Antibody Fv variants against a Microbacteriaceae VRR-NUC domain-containing protein

Target sequence: MSMGKPENYVESYLYSRVRASGGLCLKFMSSISGVPDRIVILAGRTVFVETKALGKKPRKLQLVRFNEMRVAGADVRVIDSRELVEELISELLASSSGSSTLRAVA

Starting Fv, numbered sequentially along each chain: VH: QVQLQESGAGLVKPSETLSLTCGVAGGSINRGYSSWIRQPPGKGLEWIGEIHASGITNYNPSLKSRVTISVDTSKSQFSLKLSSVTAADTAVYYCARSDFWTPGFGAFPYWGQGTLVTVSS VL: DIQMTQSPSILSASVGDRVTITCRASQSIDIILAWYQQKPGKAPTLVIYDGTNLQSGVPSRFSGTESGTEFTLTISSLQPDDFATYYCQQYDDDPITFGQGTKLEIK

Computed backbone of the complex, before any changes:
């Protein structure tokens, strides 16, 4: 049973806000269980994002998988609120302010 | 870096309410859960409960009837009230946080310095 | 509630010794266990999370292992800074619970 603010409430907001900021919010799919829902590419950063309903904690299988991904070098974030979506976007945009521009690569 | 700081009265009379506040600096109260943990002098650690920035709480069943944890996200603070205290509630009280964005969610990489609260007449 | 039982309660050792502290859970907790170091008058500091992973900034002489419901913290060559009380913590199921502690003191 979903909580009063289902996962889609956060996930759709993440998608919209990432796109509005000039990034990509791609669905991540794997044959291996417990991977994050989305790949966020914004301001030269790639971040794997698991969205959850408000206040919902990651399941045990997800915790194992997220740690494996982090050990392999991935940036993995859990987001369970729209406020946290804003924090992620702000961090990603701020981290690009002193680095090379993406347009120069294209 | 993330810094946590407890504040509140260090002396509380029996039967009254213990009240503490934890300020969160250098990090986001929205990322995960904020906890209160206590340690009676010379003894081990006891988890009191936790709160999410939305106000969702989980309390240790052993204390649930006497515990209220609250959060004020605009001040980046969360607080503890423990009612009907006795000498058994004398302890060092810590605030601690578990962060969604660091490995090992559920463990506590961030602790306040702790504050001793003595329950005495 | 998941009971966490540490042994020994007190461990006397010398600088350079290899020491092992044990924590046993009353039921399966997978790898969902942390170890903390606490010095007198200070808050605990996280040493190991998820059974075997070192927290950032923790010296490599610390290691964790697990087998079933038994978890160990090992210090391969004890340093003066390592004399402290150690706690395990499970975070697999609510309420979060800690072991009763192991005091590691100088012999």
């Amino acid at each position: 049973m979903s909580m009063g603010k289902p996962e889609n409430y956060v996930e759709s907001y993440l998608y919209s806000r990432v796109r509005a900021s000039g990034g990509l919010c791609l669905k991540f799919m794997s044959s291996i269980s417990g991977v994050p829902d989305r790949i966020v590419i914004l301001a030269g950063r790639t971040v794997f994002v698991e969205t959850k309903a408000l206040g919902k904690k990651p399941r045990k299988l997800q915790l194992v998988r997220f740690n494996e991904m982090r050990v392999a070098g991935a940036d993995v974030r859990v987001i369970d609120s729209r406020e946290l979506v804003e924090e992620l976007i702000s961090e990603l945009l701020a981290s690009s302010s002193g680095s090379s521009t993406l347009r120069a690569v294209a | 870096q993330v810094q946590l700081q407890e504040s509140g009265a260090g002396l509380v009379k029996p039967s009254e309410t213990l009240s503490l506040t934890c300020g969160v600096a250098g990090g986001s109260i929205n990322r995960g859960y904020s906890s209160w943990i206590r340690q009676p002098p010379g003894k081990g650690l006891e988890w009191i409960g936790e709160i999410h920035a939305s106000g969702i709480t989980n309390y240790n069943p052993s204390l649930k009837s006497r515990v209220t944890i609250s959060v004020d996200t605009s001040k980046s603070q969360f607080s503890l009230k423990l009612s009907s205290v006795t000498a058994a509630d004398t302890a060092v009280y810590y605030c601690a946080r578990s962060d969604f964005w660091t490995p090992g969610f559920g463990a506590f990489p961030y602790w306040g310095q702790g504050t001793l609260v003595t329950v005495s007449s | 509630d998941i009971q966490m039982t540490q042994s020994p309660s007190i461990l006397s050792a010398s600088v350079g010794d290899r020491v092992t502290i044990t924590c046993r859970a009353s039921q399966s907790i997978d790898i969902i266990l942390a170890w903390y170091q606490q010095k007198p008058g200070k808050a605990p500091t996280l040493v190991i999370y998820d059974g075997t992973n070192l927290q950032s900034g923790v010296p490599s002489r610390f290691s964790g292992t697990e087998s079933g419901t038994e978890f160990t913290l090992t210090i391969s060559s004890l340093q003066p800074d390592d004399f402290a009380t150690y706690y395990c913590q499970q975070y697999d199921d609510d309420p979060i619970t800690f072991g009763q502690g192991t005091k590691l003191e100088i012999k």

All structures and binding effects described here were predicted by computation, and none was measured.

1. Against the starting sequence, heavy-chain W to N at position 101 likely lost on binding. In CDR-H3, the tryptophan had rested against target R77, L84, E87 and L88 and hydrogen-bonded to the V78 backbone. Asparagine kept only that bond and the R77 contact, and heavy-chain H52 stopped packing against target D80. The small amide probably could not replace the broad indole over the leucines.

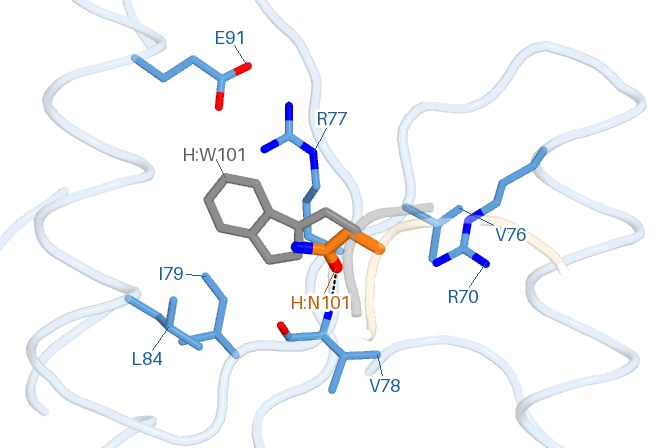
Heavy-chain W to N at position 101 near target R77, V78 and L84, with the old side chain gray, the new one orange and target residues blue. Dashes in these pictures mark polar contacts in a single prediction; only those that persist from model to model count as bonds in the text.

2. Introducing heavy-chain N to L at position 58 and light-chain D to A at position 92 was predicted to lower binding. Either residue at position 58 only grazed target K57. In CDR-L3, alanine still touched target K60 but gave up the aspartate's salt bridge to it. Losing that polar partner may have mattered, though neither mutation was isolated.

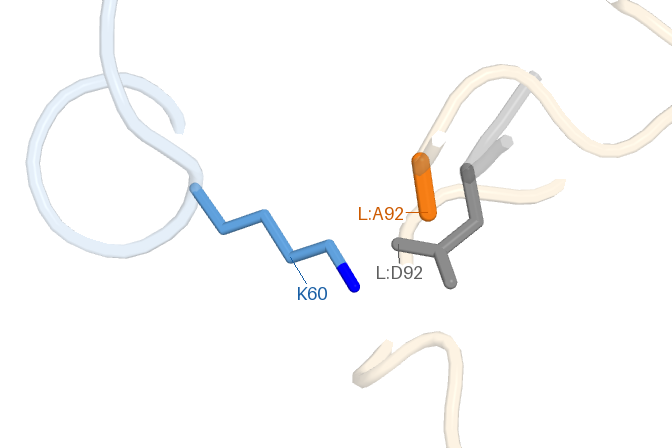
Light-chain D to A at position 92 beside target K60.

3. The variant with heavy-chain Y to Q at position 33 and P to E at position 103 was modelled as strongly affinity-lowering. Y33 in CDR-H1 had hydrogen-bonded to the target G55 backbone and lain against K57, while P103 in CDR-H3 had met target R70. The variant could not be placed reliably, so its contacts were unknown.

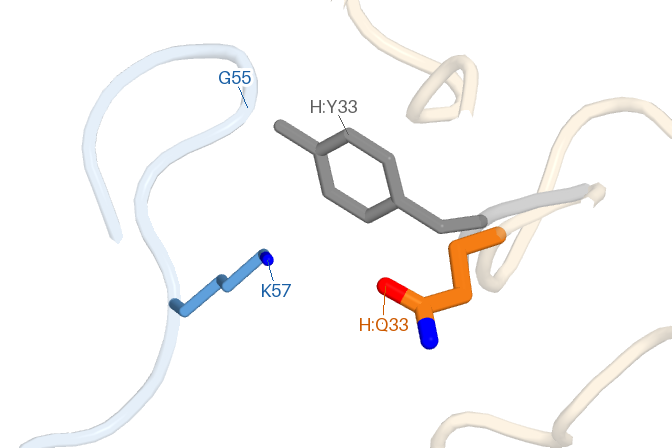
Heavy-chain Y to Q at position 33, laid onto the parent pose near target G55 and K57.

4. Against the parent sequence, heavy-chain Y to L at position 33 with W to N at position 101 likely lost heavily on binding. No dependable complex emerged. Because the asparagine alone had cost less in variant 1, the leucine probably added to the damage, perhaps because it lacked the tyrosine's hydroxyl for target G55 and its flat ring for K57.

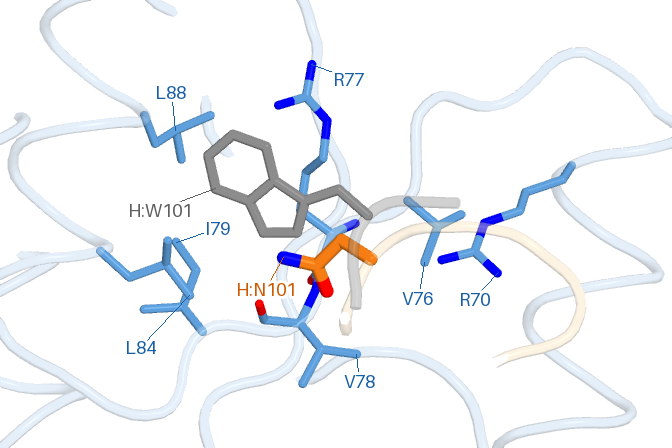
Heavy-chain W to N at position 101, laid onto the parent pose near target V78, L84 and L88.

5. Introducing heavy-chain H to R at position 52 and light-chain N to L at position 53 was expected to weaken binding. The CDR-H2 histidine had fitted against target L54, G55 and D80, hydrogen-bonding to the last. Arginine formed a salt bridge with D80 but lost the packing, suggesting that fit may have outweighed charge. Light-chain position 53 stayed at the fringe of target N67. New contacts from heavy-chain F100 to target L84 and light-chain I31 to target V64 did not compensate.

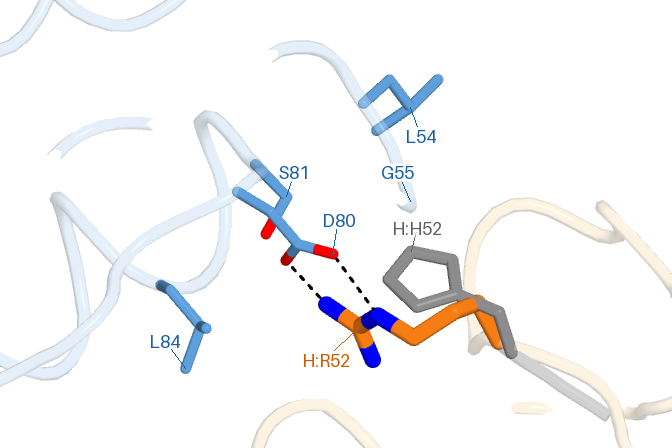
Heavy-chain H to R at position 52 near target L54, G55 and D80.

6. The variant with heavy-chain S to H at position 28 and Y to S at position 33 was computed to be sharply affinity-lowering. These CDR-H1 residues had hydrogen-bonded to target E87 and G55, respectively. Serine was probably too short to stand in for tyrosine, but there was no trustworthy structure to check this, and the histidine may also have contributed.

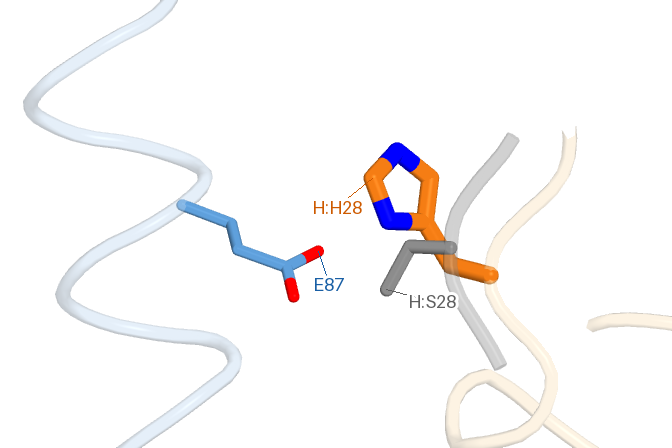
Heavy-chain S to H at position 28 beside target E87.

7. Against the parent sequence, heavy-chain W to L at position 101 likely lost on binding by a wide margin. The variant had no well-defined binding mode. Hydrophobicity alone appeared insufficient: leucine offered neither the indole's wide face nor a side-chain hydrogen-bond donor for the target V78 backbone.

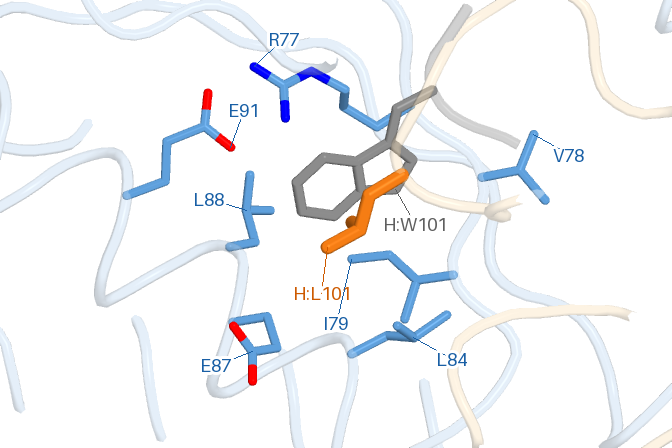
Heavy-chain W to L at position 101 near target R77, V78, L84 and L88.

8. Introducing heavy-chain Y to Q at position 33 and F to K at position 100 was predicted to lower binding greatly. F100 in CDR-H3 had lain against target V78 and D80, with its backbone hydrogen-bonded to target R70. The variant's placement was uncertain. Removing two aromatic rings plausibly stripped packing from both this patch and target K57.

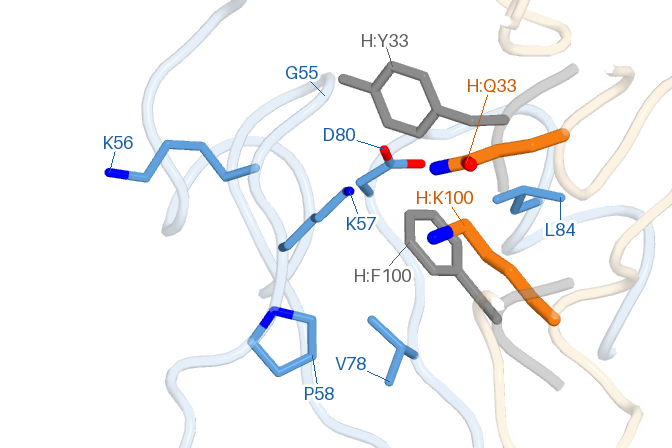
Heavy-chain F to K at position 100 and Y to Q at position 33 near target G55, K57, V78 and D80.

9. The variant with heavy-chain N to S at position 30 and W to N at position 101 was modelled as markedly affinity-lowering. It gave no reliable complex. N30 in CDR-H1 had hydrogen-bonded to target E87, and the steeper drop than in variant 1 suggested that this bond mattered, at least once the tryptophan was gone.

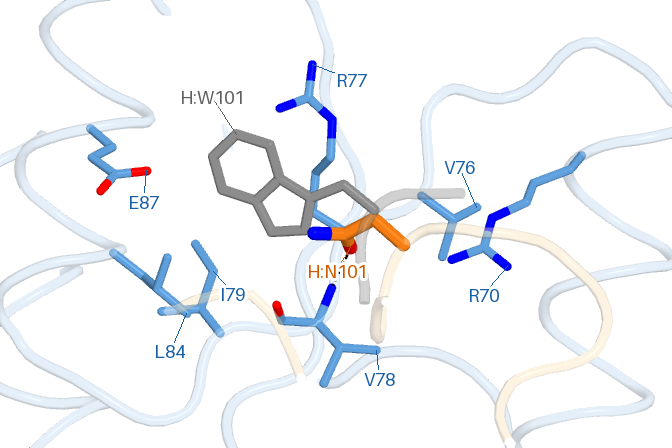
Heavy-chain W to N at position 101 near target R77, V78, L84 and E87.

10. Against the parent sequence, heavy-chain W to T at position 101 likely lost substantially on binding. Its contacts could not be assigned with confidence. Short, branched threonine presumably could not span the distance from the target strand at V78 to the helix carrying L84 and L88.

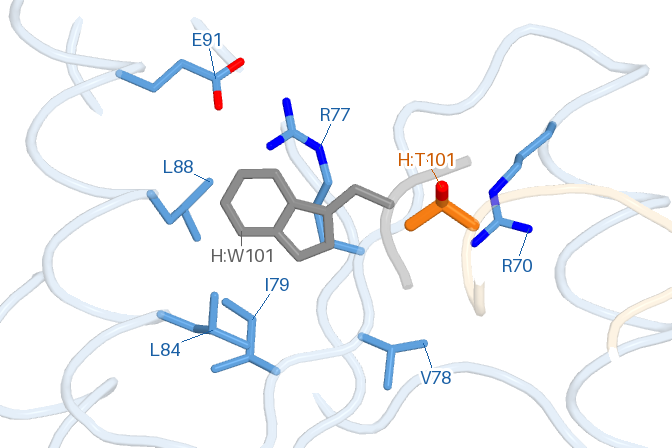
Heavy-chain W to T at position 101 near target V78, L84 and L88.

11. Introducing heavy-chain H to N at position 52 and W to T at position 101 was expected to reduce binding severely. The variant lacked both the imidazole beside target D80 and the indole beside V78, and no credible arrangement was found. Threonine alone had already caused a large drop, so the asparagine's effect remained unclear.

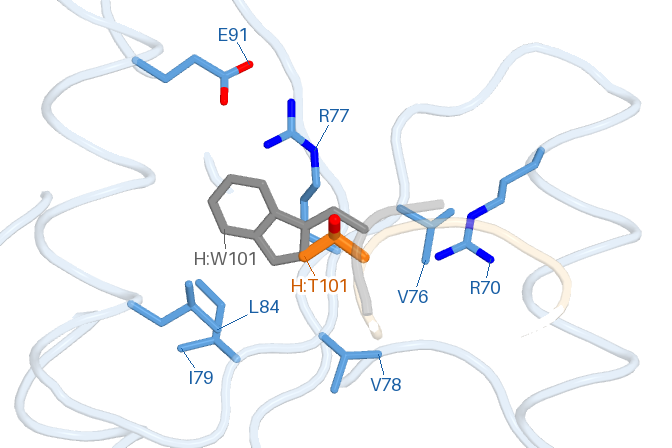
Heavy-chain W to T at position 101, laid onto the parent pose near target R77, V78 and L84.

12. The variant with heavy-chain S to L at position 54 and W to Q at position 101 was computed to be strongly affinity-lowering. The CDR-H2 serine had touched target L54, but the model was too uncertain to show whether leucine did too. Losing the indole was a plausible cause, given the earlier single mutations, though the two changes were not separated.

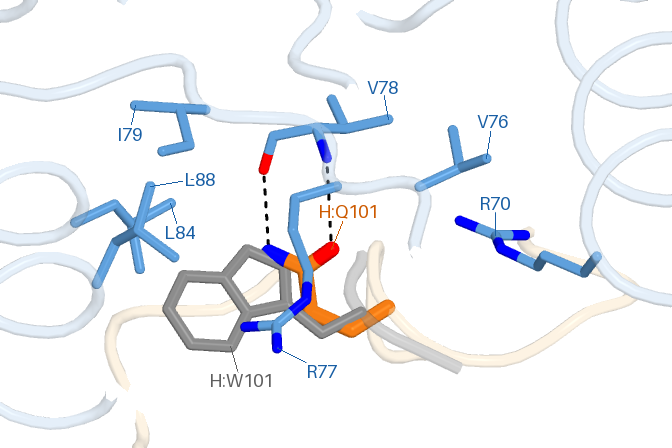
Heavy-chain W to Q at position 101 near target R77, V78, L84 and L88.

13. Against the parent sequence, light-chain D to S at position 92 likely tied on binding. A hydrogen bond to target K60 replaced the salt bridge, suggesting that a neutral polar partner could serve this lysine. The alanine of variant 2 had offered neither interaction. The starting Fv remained the parent sequence.

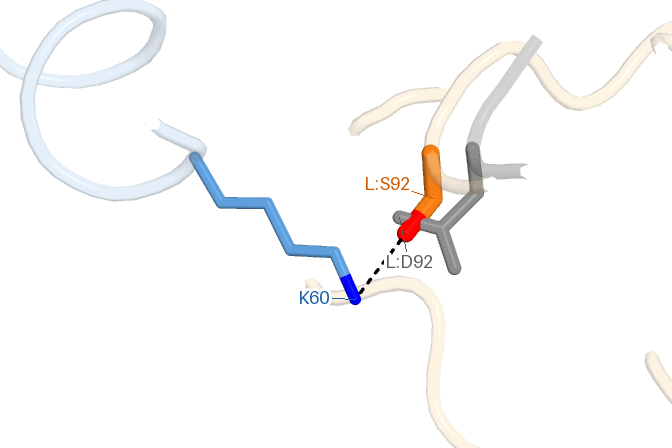
Light-chain D to S at position 92 beside target K60.

14. Introducing heavy-chain F to Y at position 100 was predicted to raise binding. Tyrosine preserved the packing against target V78 and D80 and the backbone bond to R70, while adding contact with P58 and a hydrogen bond to D80. The hydroxyl probably gave the carboxylate a partner without sacrificing the ring. Although heavy-chain H52 lost contact with target L54, and heavy-chain F105 with target P58, this variant became the parent sequence.

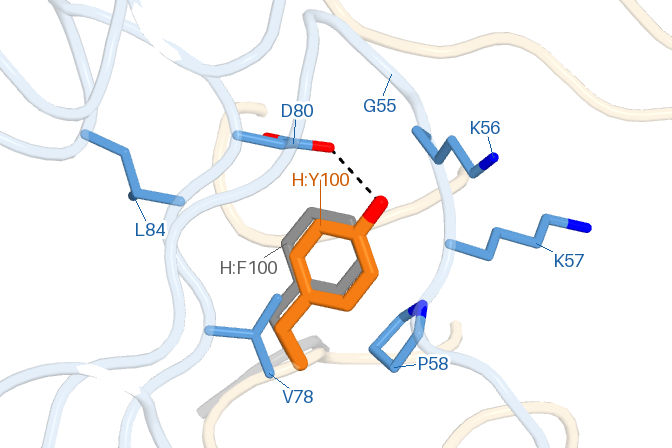
Heavy-chain F to Y at position 100 near target P58, V78 and D80.

15. The variant with heavy-chain R to K at position 31 and F to S at position 105 was modelled as sharply affinity-lowering. In the parent sequence, R31 in CDR-H1 had touched target L84 and formed a salt bridge with E87, while F105 in CDR-H3 had covered target K57 and L63. No convincing complex resulted. Since lysine kept the charge, the missing ring seemed the likelier cause, but it was not tested alone.

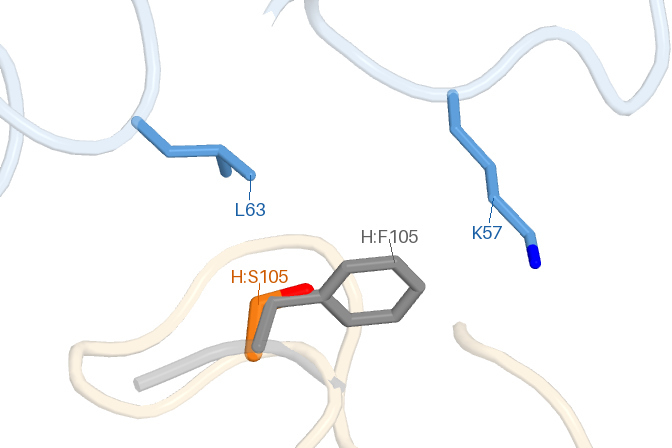
Heavy-chain F to S at position 105, laid onto the parent pose near target K57 and L63.

16. Against the parent sequence, heavy-chain R to N at position 31 with light-chain D to S at position 50 likely won on binding by a wide margin. Asparagine stayed against target L84 but lost the E87 salt bridge, and position 50 in CDR-L2 only brushed target N67 before and after. Heavy-chain H52, Y100 and F105 gained packing against target L54, L84 and P58, respectively, while H52 lost its packing against target D80. These shifts did not clearly explain so large a gain, and neither mutation could be credited alone. Both were carried forward.

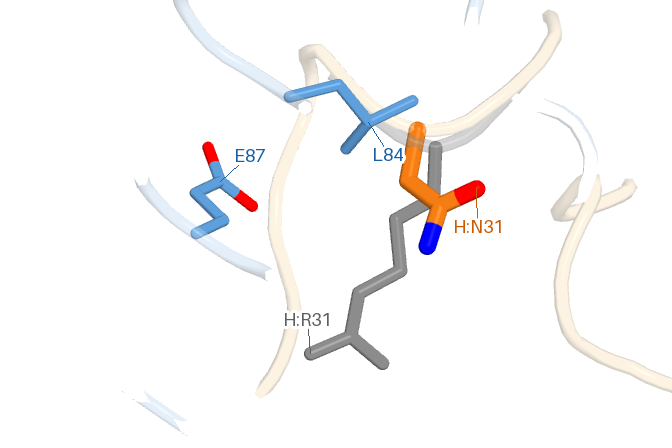
Heavy-chain R to N at position 31 near target L84 and E87.

Variant 16 was the best design, with predicted binding far better than that of the start. It carried heavy-chain R to N at position 31, heavy-chain F to Y at position 100 and light-chain D to S at position 50.

Final sequence: VH: QVQLQESGAGLVKPSETLSLTCGVAGGSINNGYSSWIRQPPGKGLEWIGEIHASGITNYNPSLKSRVTISVDTSKSQFSLKLSSVTAADTAVYYCARSDYWTPGFGAFPYWGQGTLVTVSS VL: DIQMTQSPSILSASVGDRVTITCRASQSIDIILAWYQQKPGKAPTLVIYSGTNLQSGVPSRFSGTESGTEFTLTISSLQPDDFATYYCQQYDDDPITFGQGTKLEIK

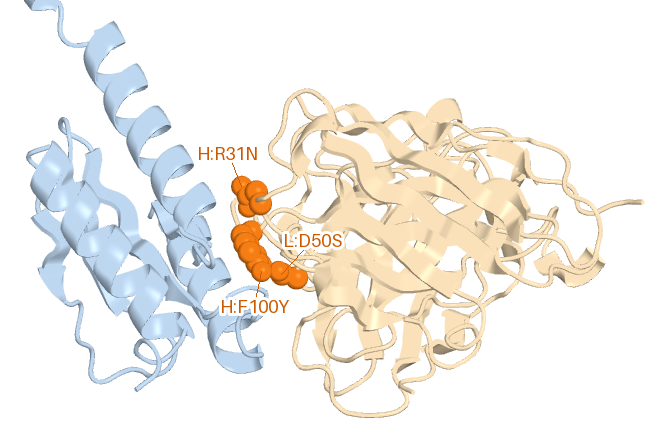
The whole final complex, with the target pale blue, the binder pale orange and side chains that differ from the start as orange spheres.

For this target, the predictions favored an interface built on heavy-chain aromatics that could both pack and hydrogen-bond. W101 covered target R77, I79, L84, E87 and L88 while bonding to the V78 backbone, and Y100 combined ring packing with a bond to target D80. Heavy-chain Y33, H52 and F105 supplied rings along target L54 to P58, although they were changed only in paired mutations.

Around this core, the favored design kept polar partners for charged residues: heavy-chain S28 and N30 for target E87, the untested heavy-chain E50 for target K57, and light-chain D92 for target K60, where serine did about as well. Heavy-chain N31 and light-chain S50 were favored as a pair. The predictions disfavored every replacement tried for heavy-chain W101 and every variant that removed an interface aromatic ring, and an extra salt bridge was no guarantee of better modelled binding.